A nanobody against bacterial GrdX

Target, GrdX: MIEPLFIVTNNPMSKEKFEKDYEVIYIDGVAMEVLKKVRDFIHIGHKLLTHPLMGSVKPNETPYRTVCVSKEKLQGLDMQSLEFIENSIVTTEKFLKDFRTPNWSEKILLDFQLIDSDLIDHAIN

Starting nanobody: QVQLQESGGGLVQAGGSLRLSCAASGYTFGIRSMGWYRQAPGKEREFVAAIYSDGEISYADSVKGRFTISRDNAKNTVYLQMNSLKPEDTAVYYCAAFRAEDDKVYTYWGQGTQVTVSS

Here is the predicted structure of the unmutated complex.
């Protein structure tokens, strides 16, 4: 059984796909802003339900991130979630320092949106 | 490979102040963030404050306006100025650092320093 969750994303396809059934926090910005927003939620007691870099080893190539977190707050900090989100932020910073996000065509951007949303749909359903 | 040494804890009356220090030594290249976490007896460890490599600072709501985190990069030291202390702030305070090397991120914790706030 999947526990109650909400979704943090900068992917407009994930927003439209999931907002019918879940609370969605939409970030009109870059994927790093999604990761930092998730970190804020972990700091107040929410835990990760999906890995922040799920499905990709090259976080500089995809512009999109969709992350699921628990709706219920723990009484304290979930240490595993803190470690995962901090690792994900540092990994993303390193890739962006060493590489640039390519100027993808609109068709390729839609493919990244679909892949991102499909990975999450598969993880929660 | 990184050692974190906390200092500055102690016993203080409510309304008082303390300043915690955490000095990083050893191989400190690549430290991306440092922060403070605390754990009261019988409770889970909780976030207090963090300072990040991009200069961003974050505080838990319960300490906002009373605590100030700062960093001396030349000394690899982070400070937590704690003002207007309350009995609820009683805990062991842990320093943490996140260091990046190659494709790996390492988390380091200090051994903690006791802060006790008497009413």
């Amino acid at each position: 059984m999947i526990e109650p969750l909400f979704i943090v994303t900068n992917n407009p396809m994930s927003k439209e796909k999931f907002e019918k059934d879940y609370e969605v926090i939409y970030i009109d910005g870059v994927a790093m802003e999604v990761l930092k927003k998730v970190r804020d939620f972990i700091h107040i007691g929410h835990k990760l339900l999906t890995h922040p870099l799920m499905g990709s080893v090259k976080p500089n190539e995809t512009p999109y991130r969709t992350v699921c977190v628990s709706k219920e707050k723990l009484q304290g900090l979930d240490m595993q979630s803190l470690e995962f989100i901090e690792n994900s932020i540092v990994t993303t910073e390193k890739f962006l320092k060493d590489f640039r996000t390519p100027n993808w065509s609109e068709k390729i951007l839609l493919d990244f949106q679909l892949i991102d949303s499909d990975l999450i749909d598969h993880a929660i359903n | 490979q990184v050692q974190l040494q906390e200092s500055g804890g102690g016993l203080v009356q409510a309304g008082g102040s303390l300043r915690l220090s955490c000095a990083a030594s050893g191989y400190t290249f690549g430290i991306r963030s440092m922060g403070w976490y605390r754990q009261a007896p019988g409770k889970e460890r909780e976030f207090v404050a963090a300072i990040y490599s991009d200069g961003e600072i974050s505080y838990a709501d319960s300490v906002k306006g009373r605590f100030t985190i700062s960093r001396d990069n030349a000394k690899n030291t982070v400070y937590l100025q704690m003002n207007s202390l309350k009995p609820e702030d009683t805990a062991v305070y842990y320093c943490a650092a996140f260091r990046a090397e190659d494709d790996k991120v390492y988390t380091y914790w200090g051994q903690g320093t006791q802060v006790t706030v008497s009413s």

The site on GrdX comprised a charged helical stretch from Lys36 to His43, the loop residue Leu77, and a helical stretch from Met79 to Lys94 mixing hydrophobic and polar side chains. Numbering is sequential along each chain, not by an antibody scheme.

In the starting binder, Asp54 and Glu56 of CDR2 formed salt bridges with target Lys36, while Glu56 and Tyr52 met target Arg39. Framework residues Tyr37, Arg45, Phe47 and Trp109 covered target His43, Leu77, Met79 and Leu82. From CDR3, Phe98 lay against target Leu82 and Glu86, and Val105 against target Asn87 and Val90.

All structures and binding outcomes here were computed, not measured. Each design was made from the running best, initially the starting nanobody, and only improvements were carried forward.

1. For D54R/F98L/D103A, the computed result was weaker binding. No reliable pose emerged, leaving only the old contacts as evidence. Binder Asp54 had paired with target Lys36, which an arginine would probably repel, and Phe98 had covered target Leu82 and Glu86. Binder Asp103 had only grazed target Lys94. No single replacement could be blamed.

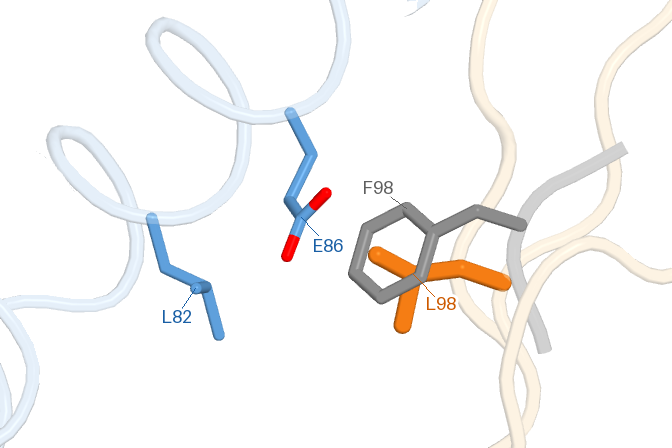
F98L beside target Leu82 and Glu86, with the old side chain gray, the new one orange and target residues blue. Throughout, dashed lines are the polar contacts of just the one model drawn; the description keeps to bonds found in a majority of the models.

2. The S33R/F98V variant was predicted to bind far less avidly than the running best. Binder Ser33, which had just reached target Glu86, became much bulkier, while the ring resting on target Leu82 and Glu86 gave way to a short valine. Crowding or lost packing may have been responsible, but the variant could not be placed with confidence.

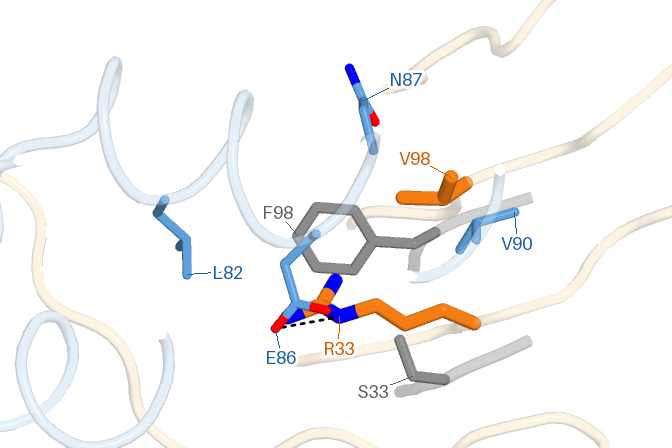
F98V and S33R with target Leu82, Glu86, Asn87 and Val90.

3. If tested, A100D was expected to come out ahead of the running best. The CDR3 alanine had scarcely met target Val90. Aspartate packed against that valine and formed a salt bridge with target Lys94, and binder Val105 gained a backbone hydrogen bond to target Asn87. Pairing a carboxylate with the lysine probably anchored the loop. This design became the running best.

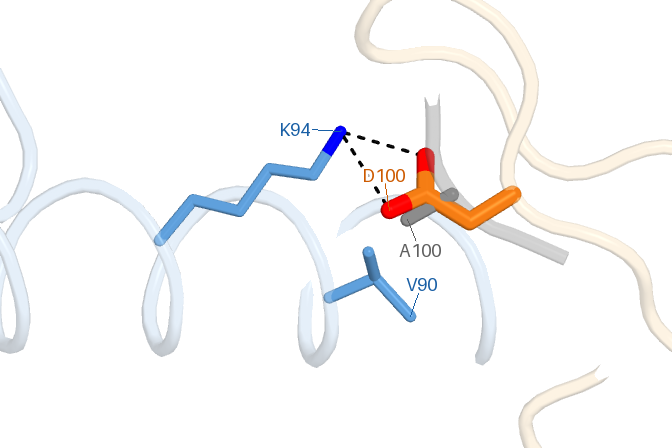
A100D with target Val90 and Lys94.

4. As modelled, the R32V/S58Y/T107F form gripped the target more tightly. In CDR2, Ser58 had only brushed target Asp40 and His43, whereas the longer tyrosine hydrogen-bonded to target Arg39 and Asp40 and lay against all three. In CDR3, position 107 exchanged a marginal contact with target Glu83 for aromatic packing on target Met79. In CDR1, valine kept the arginine's contact with target Val90 but gave up its salt bridge to target Glu93. Framework contacts also rearranged: binder Tyr37 moved onto target Met79, and binder Arg45 lost its backbone hydrogen bond to target Leu77. The gains apparently outweighed the losses, and all three replacements were carried forward.

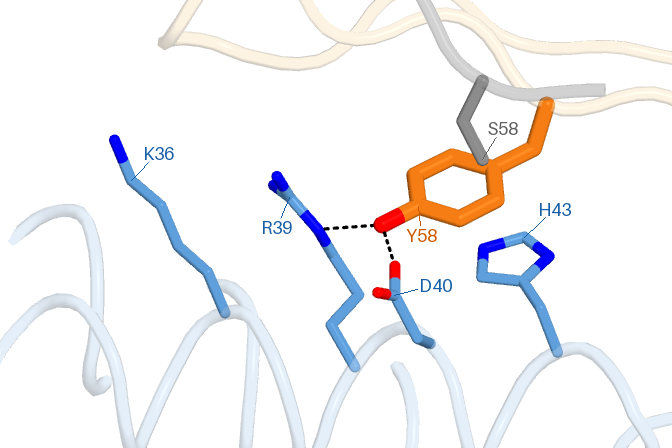
S58Y with target Lys36, Arg39, Asp40 and His43.

5. Set against the running best, the E101I variant was a far weaker binder in the prediction. Glu101 of CDR3 had made no steady contact with the target, and the variant had no dependable pose, so the contacts did not explain the loss.

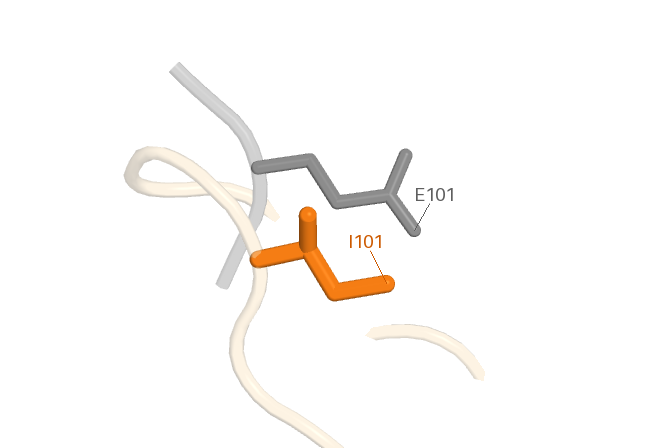
E101I, with no target residue near enough to draw.

6. The S33G variant's predicted affinity decreased sharply. The CDR1 serine had made little contact with the target, and the model found no convincing placement without it. Glycine removes the side chain and frees the backbone, so the serine may have been helping the loop hold its shape.

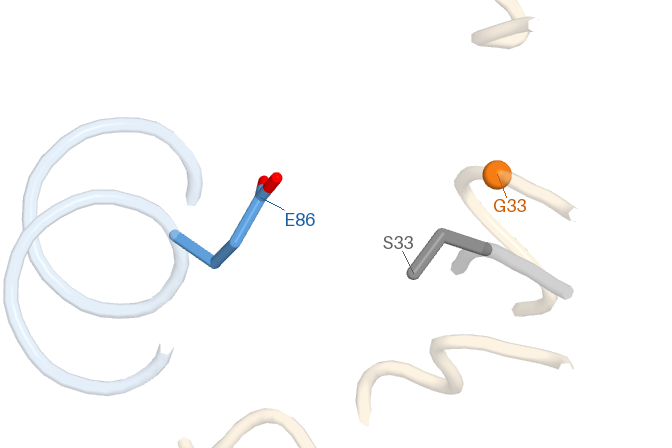
S33G with target Glu86.

7. The calculation for E56D/K104R gave tighter binding. In CDR2, Glu56 had by then only a glancing contact with target Arg39. The shorter aspartate formed a salt bridge with it, despite lying near the like charge of target Asp40. Position 104 of CDR3 merely skimmed target Asn87 before and after. Binder Val32 gained packing on target Glu86, while binder Ser53 lost its hydrogen bonds to that residue and Tyr52 left target Leu82. The salt bridge was a plausible cause, although neither replacement was isolated. Both entered the running best.

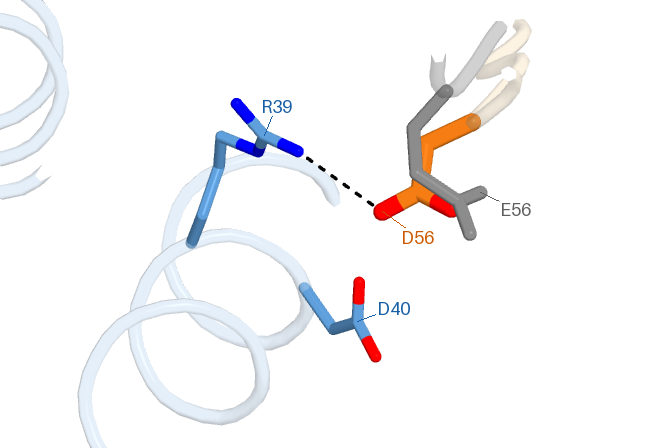
E56D with target Arg39 and Asp40.

8. The V32R/D56E/A-for-Asp reversion, V32R/D56E/D100A, was expected to bind much less avidly than the running best. Binder Arg32 recovered its salt bridge to target Glu93 but did not pack on target Glu86. Binder Glu56 lost the bridge to target Arg39 while staying near target Asp40, and binder Ala100 could not pair with target Lys94. One restored ion pair apparently did not repay the loss of two.

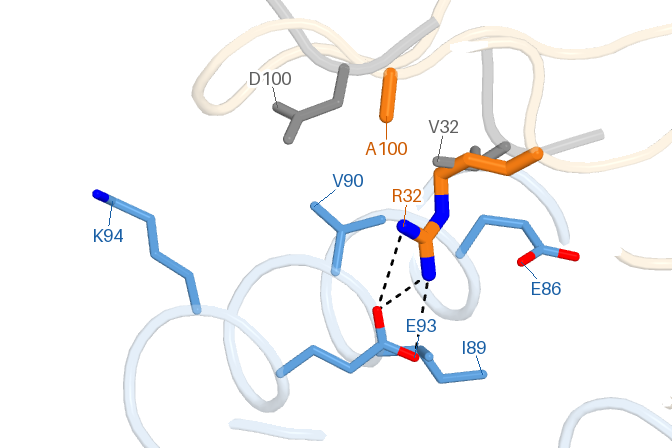
V32R and D100A with target Glu86, Ile89, Val90, Glu93 and Lys94.

9. T28I/S33G/Y106R was predicted to finish far behind the running best. None of these binder positions, two in CDR1 and one in CDR3, had held a steady target contact, and no trustworthy pose was obtained. S33G had already been damaging alone and may have sufficed here.

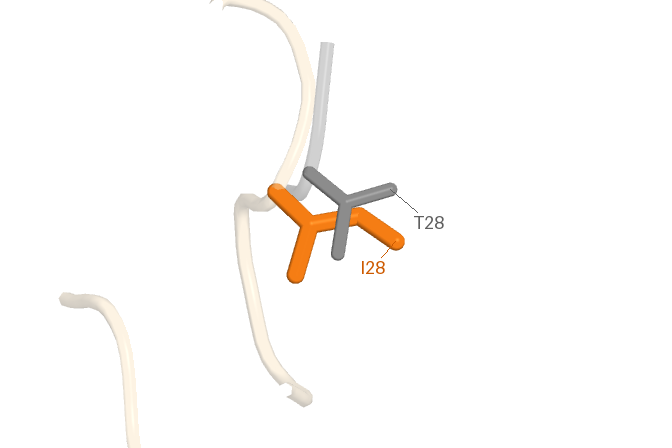
T28I, with no target residue within drawing distance.

10. The F98L/R99L/Y106R form gripped the target less tightly in the model. Within CDR3, Leu98 still met target Leu82 and Glu86 but lacked the ring's contact with target Glu83, which binder Arg106 only grazed. Position 99 remained without a partner. Binder Asp100 lost its packing on target Val90, and new contacts, including a salt bridge from binder Asp102 to target Lys94, evidently did not compensate.

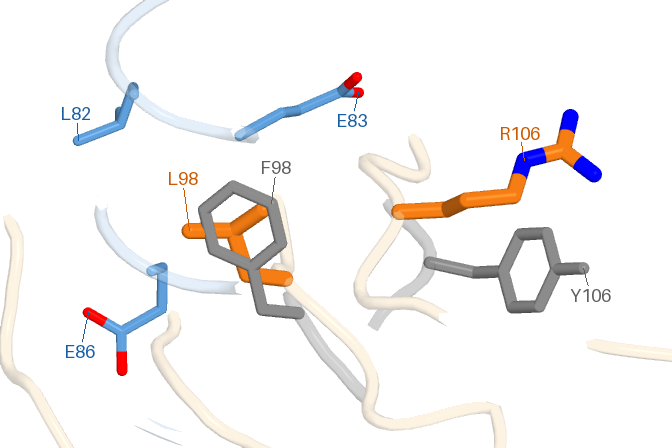
F98L and Y106R with target Leu82, Glu83 and Glu86.

11. Compared with the running best, Y106R alone was computed to be a far weaker binder. Neither side chain touched the target steadily. Elsewhere, target Glu86 lost its packing with binder Val32 and gained a hydrogen bond from binder Tyr52, suggesting an indirect effect. The loss exceeded that of design 10, where the other replacements may have softened it.

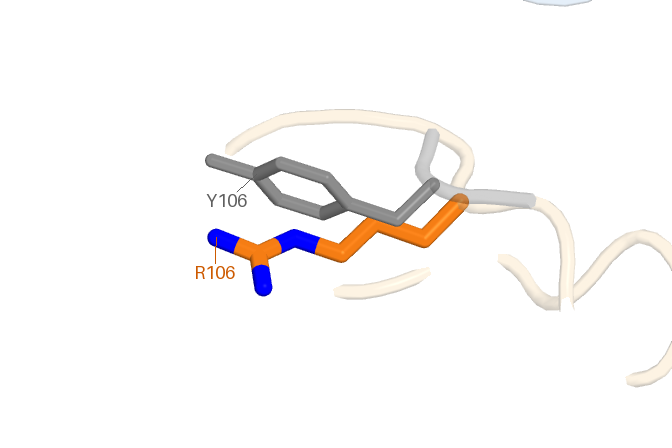
Y106R, with no target residue close enough to show.

12. The F29S/Y58S/D100E variant's modelled affinity decreased. Binder Ser58 lost the tyrosine's hydrogen bonds to target Arg39 and Asp40, and the framework returned toward its starting contacts. Binder Glu100 preserved the salt bridge to target Lys94, while position 29 of CDR1 had no steady partner in either form. Removal of the tyrosine was the most visible cost, though not an isolated one.

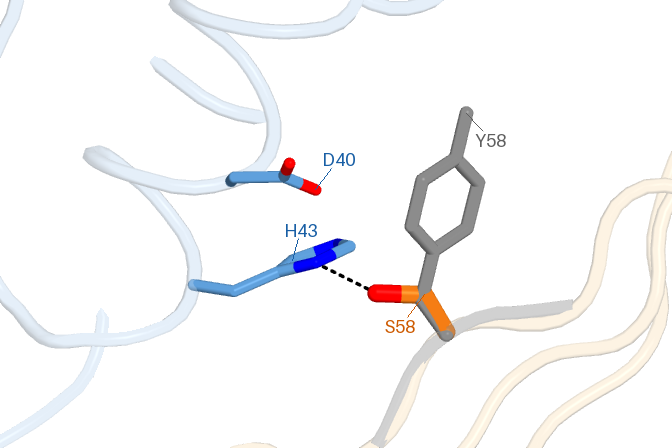
Y58S with target Asp40 and His43, the old binder laid onto the new pose.

13. For F29S alone, the computed binding was much weaker. Neither residue engaged the target, but target Glu86 again exchanged packing with binder Val32 for a hydrogen bond with binder Tyr52. A phenylalanine here often supports CDR1 from within, so the serine may have loosened that loop.

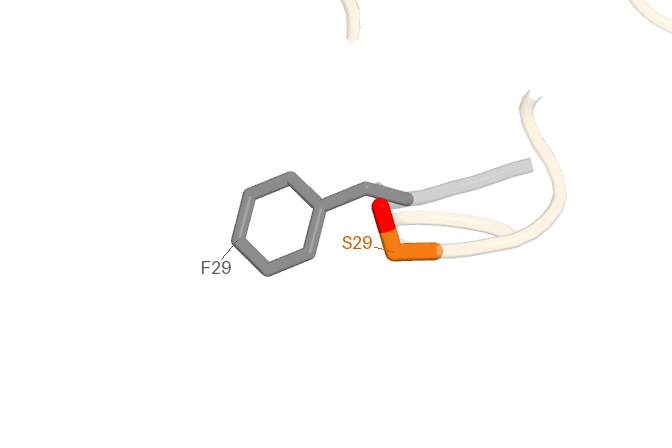
F29S, with no target residue near enough to appear.

14. The F98M/D100N/D102S variant was predicted to bind far less avidly than the running best. In CDR3, neutral Asn100 stayed on target Val90 but lost the salt bridge to target Lys94, and the backbone hydrogen bond from binder position 102 to that lysine also disappeared. Binder Met98 kept target Leu82 and Glu86 but not Glu83. Releasing the lysine probably contributed, despite a new salt bridge from binder Arg104 to target Glu83.

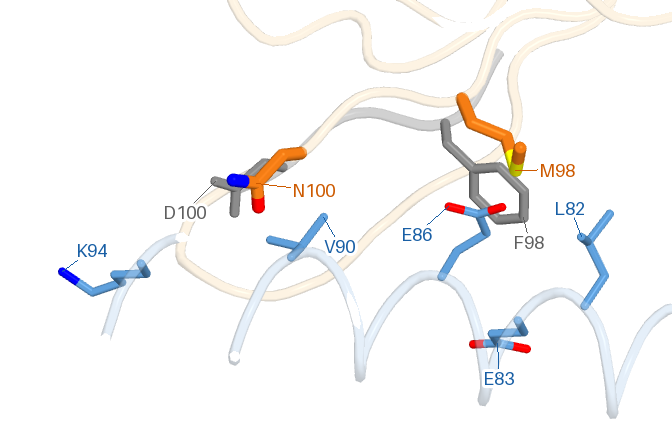
F98M and D100N with target Leu82, Glu83, Glu86, Val90 and Lys94.

15. In a test, D102Y was expected to fall far behind the running best. The backbone hydrogen bond to target Lys94 survived, so the direct contact did not explain the result. Loss of negative charge near the lysine may have mattered, and target Glu86 once more lost binder Val32 while gaining a hydrogen bond from binder Tyr52.

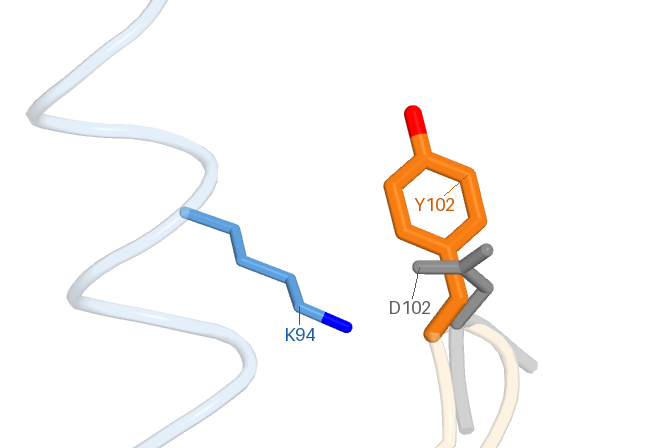
D102Y with target Lys94.

16. By prediction, the Y58S/D100E form gripped the target much less tightly. Binder Glu100 still paired with target Lys94, but Ser58 made neither of the tyrosine's hydrogen bonds to target Arg39 and Asp40. The pose shifted, and binder Val32, Tyr37 and Phe47 lost target Glu86, Met79 and Leu77, respectively. Both this pair and F29S fared worse separately than together in design 12, so their effects were not additive.

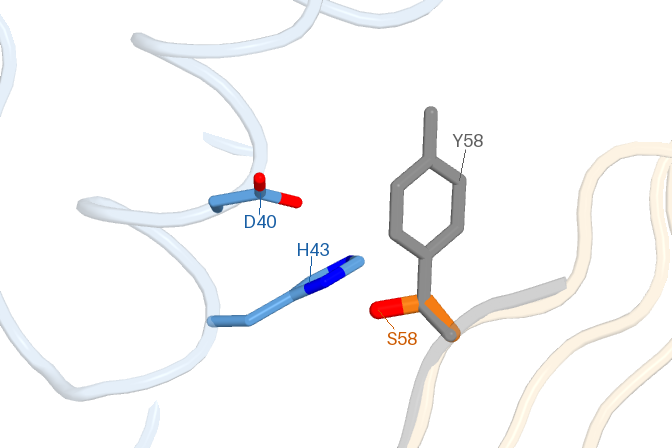
Y58S with target Asp40 and His43, the old binder superposed on the new pose.

The best overall was design 7, carrying R32V/E56D/S58Y/A100D/K104R/T107F. It was predicted to bind far better than the starting nanobody, with moderate confidence in the modelled interface.

Final nanobody: QVQLQESGGGLVQAGGSLRLSCAASGYTFGIVSMGWYRQAPGKEREFVAAIYSDGDIYYADSVKGRFTISRDNAKNTVYLQMNSLKPEDTAVYYCAAFRDEDDRVYFYWGQGTQVTVSS

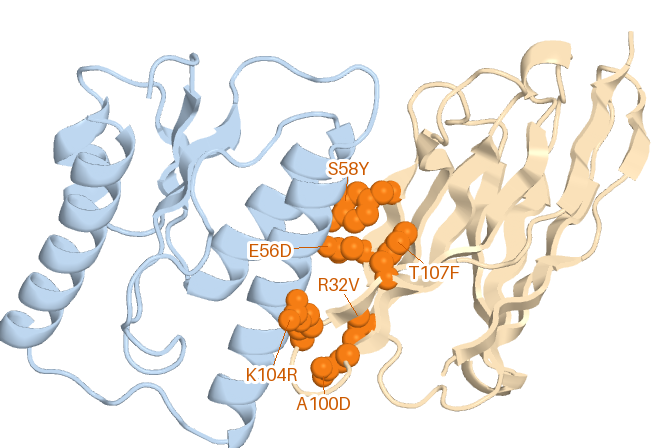
The final complex, with the target pale blue, the binder pale orange and side chains that differ from the start as orange spheres.

The predictions favored acidic side chains facing the target's basic ones: binder Asp54 and Asp56 toward target Lys36 and Arg39, and binder Asp100 and Asp102 toward target Lys94. Only A100D was shown to help on its own. They also favored aromatic cover, with binder Tyr52 and Tyr58 around target Arg39 and His43, Phe98 over target Leu82, Glu83 and Glu86, and Tyr37, Phe47 and Phe107 on the patch of target Leu77 and Met79. Binder Val32 and Val105 supplied compact hydrophobic contacts with target Val90.

The predictions went against designs that removed the ring at binder position 58 or 98, or the charge at 100 or 102, although most of these changes came in combination. They also favored keeping binder Phe29, Ser33, Glu101 and Tyr106, where single replacements were very costly despite little or no contact with the target.